Target: the core-binding domain of tyrosine recombinase XerC from Brucella suis biovar 1.

Target sequence: ADLAAAREEWLKSLKTMRRLSDNTLIAYERDTRQFLQFLTGHLGEPPSLKEIGNLRIADLRSFLANRRNDGAGARTLGRGLAGVRSLLRHLE

Starting nanobody, numbered sequentially along the chain: QLQLVESGGGLVQAGGSMRLSCAASRNILLYTMGWHRQAPGKQRELVAKIGNDRTEYADSVKGRFTISRDNTKNTVYLQMNSLKVEDTAVYYCAAFSFATGKNYWGQGTQVTVSS

Predicted starting complex, target first:
Amino acid sequence: ADLAAAREEWLKSLKTMRRLSDNTLIAYERDTRQFLQFLTGHLGEPPSLKEIGNLRIADLRSFLANRRNDGAGARTLGRGLAGVRSLLRHLE
Amino acid sequence: QLQLVESGGGLVQAGGSMRLSCAASRNILLYTMGWHRQAPGKQRELVAKIGNDRTEYADSVKGRFTISRDNTKNTVYLQMNSLKVEDTAVYYCAAFSFATGKNYWGQGTQVTVSS
């Protein structure tokens, strides 16, 4: 399945389970959307699930550096990782 | 949990070939897979790693070893050619999860290269 489609299903699942605060859901939606946008720019095309297996720590550091350069605060950067990690755990 | 089981090790003469296999208990599509080795008295070292379309090899094995993966069988392979006594080690399969930031390890398989 396409990564974007998988993200939408994951978000729907989180809302249905109703275990997360509204603020957390908003942050997860925003941060995973930004992650997919980063990957699209990084790859030159929309990412697929198989591209996750190609990721390196340097790719994560690049994502975090981009968020930092766009003025994201330290707390925001931490939440970006949590949402992305939650999505990836769901897909594993 | 992801479990990895290595097979294919054993005794081989220098100059020979051997193929290692690593069977995963789950789909490996999202993992970076790899082989590491540990010789007696030495630290574990990376031998090769493979994403879905990228490979990386230690300098000491380039041109002799080939890593490959078959996602439909959840299996990773290490083809080892032109083996040297220095290749003697326990070989471990590894799966790196970007989601957890951790490696998951197999039990290891012994490769012994005799001269």

All structures and binding effects described here were computed, not measured.

Design 1 made the binder swaps Leu30Lys and Glu56Asp. Leu30, in CDR1, had rested against target Leu49, Ile52, Leu91 and Glu92, while Glu56, in CDR2, had grazed target Arg56. Predicted affinity fell sharply, and the starting nanobody remained the baseline. No reliable pose emerged, possibly because a charged lysine suited that largely hydrophobic patch poorly.

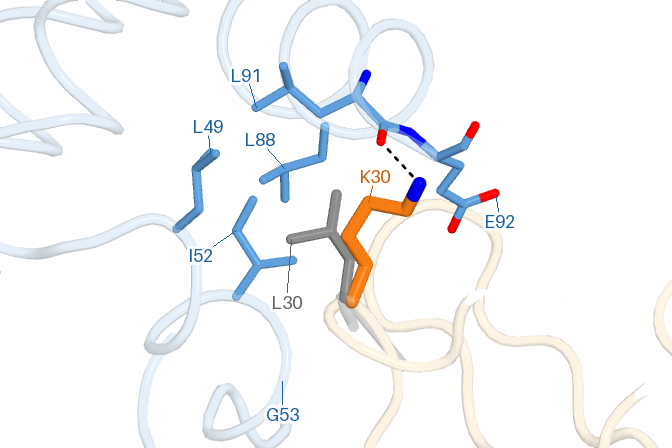
Leu30Lys near target Leu49, Ile52 and Leu91, with the old side chain gray, the new one orange and target residues blue. Throughout, dashed lines are the polar contacts of just the one model drawn; the discussion ignores those that don't recur across predictions.

Design 2 paired Leu30Ile, in that same patch, with Phe98Ile in CDR3, where phenylalanine had touched target Leu55, Arg56, Leu60 and Leu88. The computed change in binding was a large increase, and both swaps entered the baseline. Ile30 kept its neighbors except target Leu49, while Ile98 added target Ile57. Branched aliphatic side chains may have fitted better, though neither swap was tested alone.

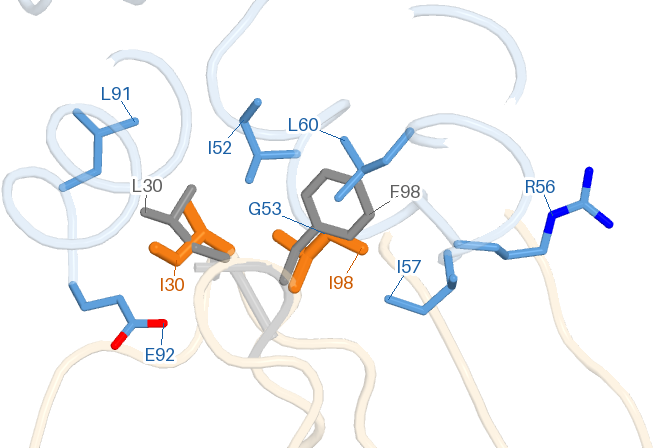
Leu30Ile and Phe98Ile with target Ile52, Ile57, Leu60 and Leu91.

Design 3 carried Leu29Ile and Gly51Asn. Leu29 had contacted target Leu49 and Lys50, and Gly51 had brushed target Gly53 and Asn54. The pair was modelled as favorable and was carried forward. Ile29 retained target Lys50, while Asn51 lay against target Asn54 and hydrogen-bonded to it. Binder Asp53 also no longer sat near target Glu51, so added polar contact or reduced repulsion could have helped.

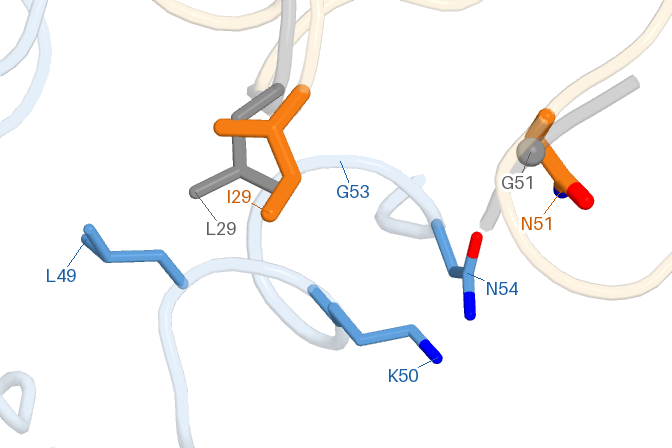
Leu29Ile and Gly51Asn with target Leu49, Lys50, Gly53 and Asn54.

Design 4 introduced Arg26Asp and Thr32Tyr in CDR1. The old residues had hydrogen-bonded to the target backbone at Glu92 and Gly53, respectively. The variant was predicted to be strongly affinity-lowering and was dropped. Asp26 had no stable contact, and Tyr32 only skimmed target Gly53 and Arg56. Losing both backbone bonds was a plausible cause.

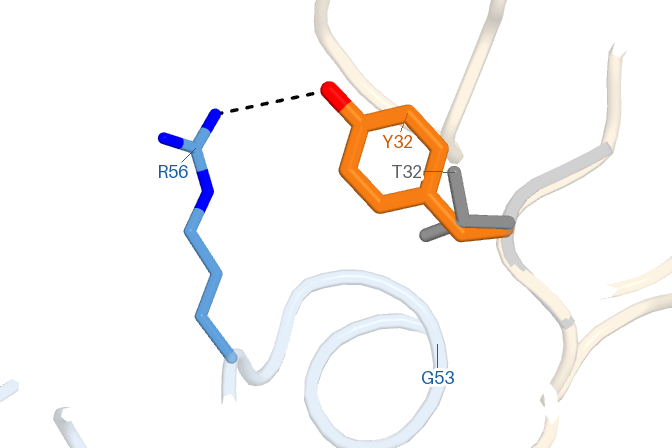
Thr32Tyr beside target Gly53 and Arg56.

Design 5 combined Ile30Met and Ala99Gln. Ile30 had touched target Ile52, Leu91 and Glu92, and Ala99 had sat against target Leu88 and Arg89. Modelled affinity was greatly reduced, so the baseline stood. The binder could not be placed with confidence; either longer side chain may have crowded a close fit.

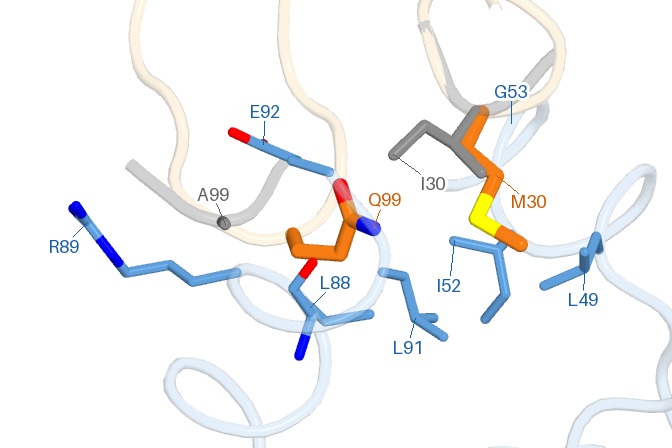
Ile30Met and Ala99Gln laid onto the baseline pose, near target Ile52, Leu88, Arg89 and Leu91.

Design 6 made Ile98Asp and Ala99Tyr. Ile98 had covered target Leu55, Arg56, Ile57 and Leu60, next to Ala99 on target Leu88 and Arg89. Predicted binding showed a large decrease, and neither swap was kept. There was no dependable pose to inspect. Burying a carboxylate among leucines and fitting a ring into an alanine's space were both possible costs.

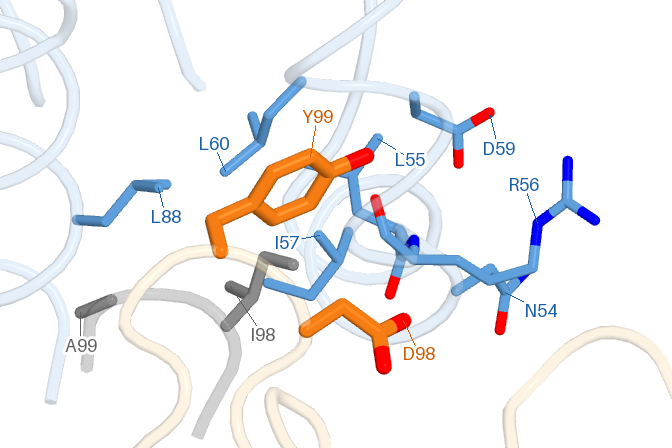
Ile98Asp and Ala99Tyr laid onto the baseline pose, near target Leu55, Ile57, Leu60 and Leu88.

Design 7 tried Tyr31Pro and Ala99Ile. Tyr31 had leaned on target Glu92, and Ala99 on target Leu88 and Arg89. The combination was computed to be highly unfavorable, leaving the baseline unchanged. Its binding geometry was uncertain. Proline might have distorted CDR1, or isoleucine might have been too bulky.

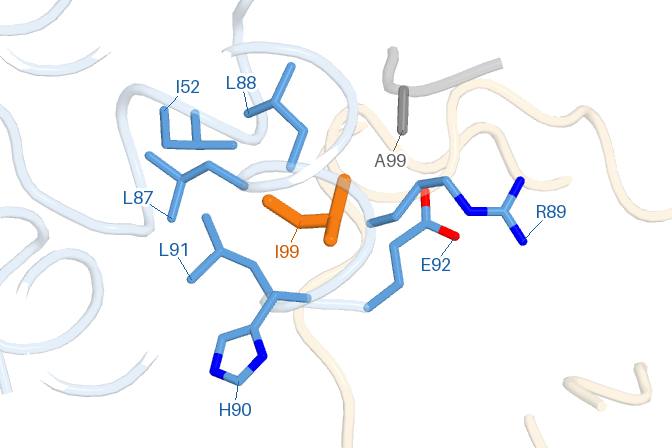
Ala99Ile laid onto the baseline pose, near target Leu88 and Arg89.

Design 8 changed CDR2 with Asn52Ser and Asp53Glu. Asn52 had touched target Lys50 and hydrogen-bonded to its backbone, while its own backbone and Asp53 bonded to target Asn54. The variant was predicted to lower affinity and was set aside. Ser52 gained a bond to target Asn54 but lacked the one to Lys50, and binder Asn51 and Glu53 made none to Asn54. Like charges also met, with binder Glu53 near target Glu51 and binder Arg54 near target Arg56. Together these changes probably outweighed the new bond.

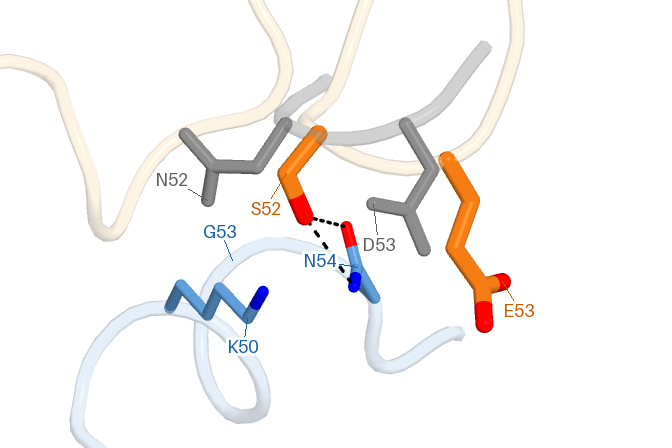
Asn52Ser and Asp53Glu with target Lys50, Gly53 and Asn54.

Design 9 carried Ile29Pro and Ile98Val. Ile29 had contacted target Lys50, and Ile98 the target's Leu55, Arg56, Ile57 and Leu60. Expected affinity dropped steeply, and the baseline held. No trustworthy pose was found. Proline may have strained CDR1, or the shorter valine may have underfilled its patch.

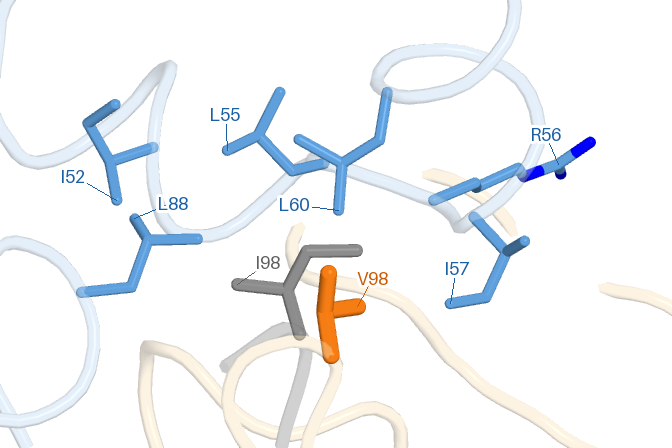
Ile98Val among target Leu55, Arg56, Ile57 and Leu60.

Design 10 paired Ile30Arg with Tyr31His. Both old residues had touched target Glu92, with Ile30 also reaching target Ile52 and Leu91. The modelled change in binding was a large decrease, and the swaps were discarded. The pose was unresolved. As with lysine earlier, a charge at binder position 30 may have been costly to bury, though a second swap again clouded the reading.

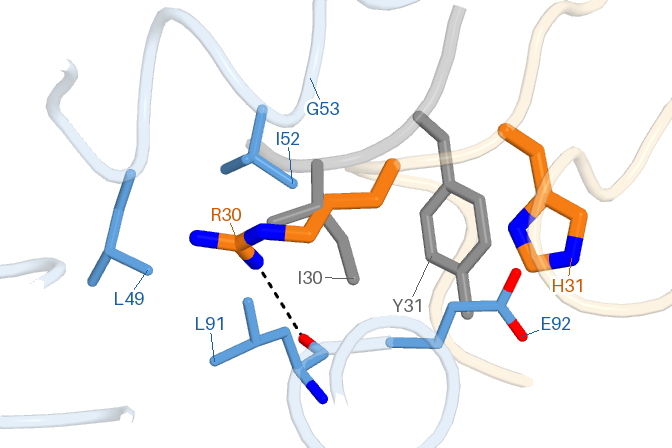
Ile30Arg and Tyr31His with target Ile52, Leu91 and Glu92.

Design 11 introduced Asn51Tyr and Phe96Val. Asn51 had hydrogen-bonded to target Asn54, and Phe96, in CDR3, had rested on target Ile57. The pair was predicted to be very unfavorable and was not retained. Without a credible pose, crowding by tyrosine and lost hydrophobic cover from valine remained guesses.

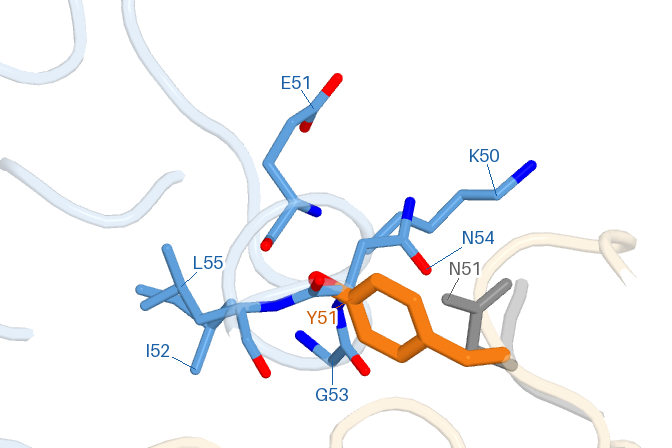
Asn51Tyr laid onto the baseline pose, near target Gly53 and Asn54.

Design 12 made Arg26Glu and Phe96Arg. Arg26 had bonded to the backbone of target Glu92, and Phe96 had covered target Ile57. The variant was computed to be strongly affinity-lowering, so the baseline stayed. The binder adopted a different pose, in which Glu26 formed a salt bridge with target Lys12 and Arg96 found no lasting partner. The new ion pair apparently did not make up for the disrupted arrangement.

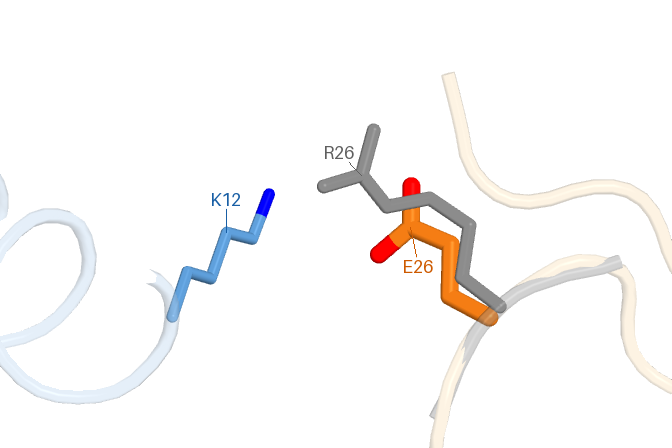
Arg26Glu near target Lys12, with the old binder laid onto the new pose.

Design 13 combined Ile29His and Asp53Asn. Ile29 had lain against target Lys50, and Asp53 had hydrogen-bonded to target Asn54. Predicted affinity was reduced, and neither swap was adopted. His29 only brushed target Leu49 and Gly53, and Asn53 scarcely reached target Asn54. Binder Thr32 lost its bond to the target backbone, and binder Arg54 approached target Arg56, suggesting a looser interface with some repulsion.

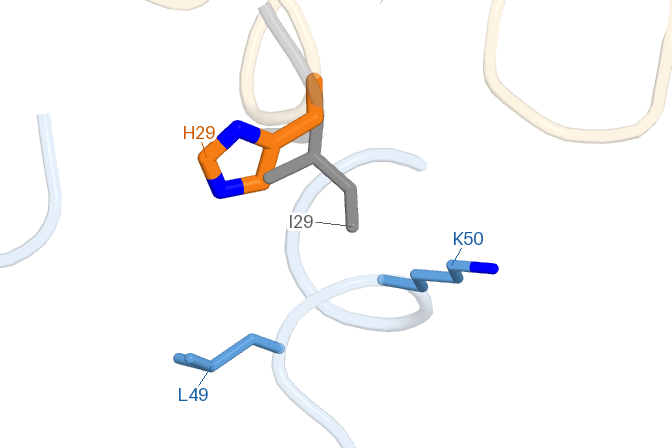
Ile29His beside target Leu49 and Lys50.

Design 14 tried Asp53Glu with Thr100Tyr. Asp53 had bonded to target Asn54, whereas Thr100, in CDR3, had made no consistent contact. Computed binding increased, and this became the baseline. Tyr100 lay against target Arg89 and Glu92. Glu53 touched target Asn54, although neither it nor binder Asn51 hydrogen-bonded there. The ring's added contact surface may have offset those losses, but its contribution was not isolated.

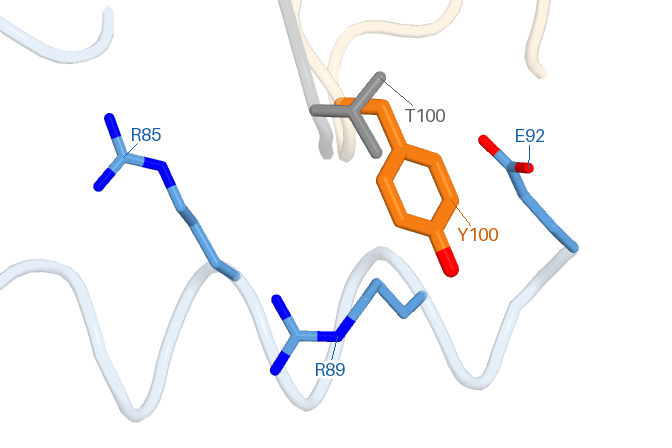
Thr100Tyr with target Arg85, Arg89 and Glu92.

Design 15 carried Ser97Tyr and Ala99Leu. Ser97 had hydrogen-bonded to target Glu92, and Ala99 had nestled against target Leu88 and Arg89. The swaps were modelled as strongly unfavorable and were dropped. Tyr97 bonded to the backbone of target Ile52 and touched target Ile52, Gly53 and Leu88. Leu99 reached target Phe35 and Leu60, its backbone bonding to target Arg85. Binder Arg54 and Tyr100 also gained contacts, but binder Thr32, Phe96 and Ile98 lost their respective links to target Gly53, Ile57 and Leu55. The extra bulk seemed to have displaced more useful interactions.

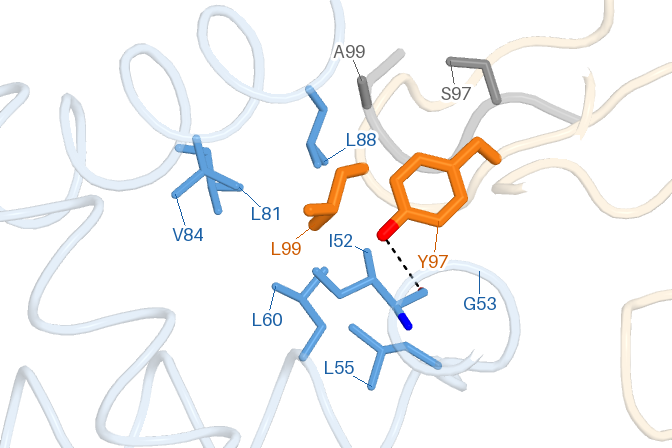
Ser97Tyr and Ala99Leu near target Ile52, Leu60 and Leu88, with the old binder laid onto the new pose.

Design 16 paired Glu53Val with Tyr100Asp. Glu53 had touched target Asn54, and Tyr100 had spanned target Arg89 and Glu92. The variant was predicted to lower affinity greatly, and the baseline stood. Val53 still touched target Asn54. Asp100 formed a salt bridge with target Arg89 but sat near target Glu92, which lost its hydrogen bond to binder Tyr104. Repulsion and lost aromatic packing may have outweighed the bridge.

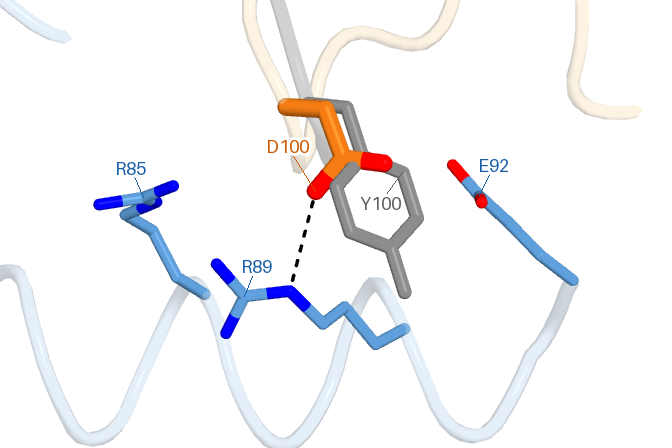
Tyr100Asp with target Arg85, Arg89 and Glu92.

Design 14 was the best overall, carrying Leu29Ile, Leu30Ile, Gly51Asn, Asp53Glu, Phe98Ile and Thr100Tyr. It had a confidently modelled interface and far better predicted binding than the start.

Final sequence: QLQLVESGGGLVQAGGSMRLSCAASRNIIIYTMGWHRQAPGKQRELVAKINNERTEYADSVKGRFTISRDNTKNTVYLQMNSLKVEDTAVYYCAAFSIAYGKNYWGQGTQVTVSS

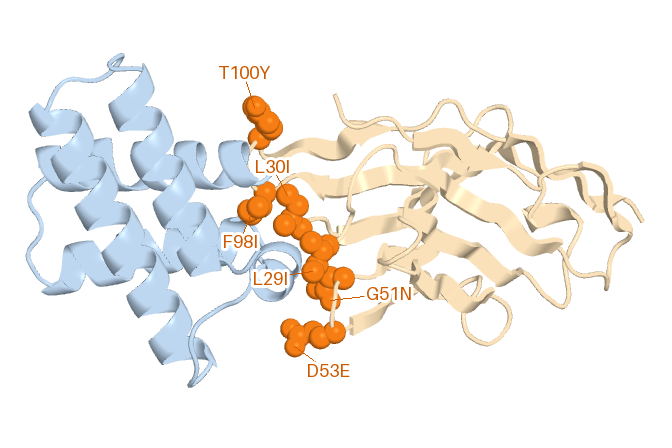
The final complex, with the target pale blue, the binder pale orange and side chains differing from the start as orange spheres.

Allowing for swaps always being paired, the predictions favored isoleucine at binder positions 30 and 98, the first on target Leu49, Ile52 and Leu91 and the second on target Leu55, Ile57, Leu60 and Leu88. Binder Ile29 and Phe96 extended this packing. The preferred polar contacts were binder Thr32 and Asn52 bonding to the target backbone, with binder Asn51 and Glu53 beside target Asn54. Target Glu92 took hydrogen bonds from binder Tyr31, Ser97 and Tyr104, while an aromatic ring at binder position 100 spanned it and target Arg89.

The predictions disfavored designs with charge at binder positions 30, 96 or 98, acids at 26 or 100, proline at 29 or 31, or tyrosine at 32, 51 or 97. Every design that enlarged binder Ala99 fared much worse, and new salt bridges did not rescue designs that gave up existing packing.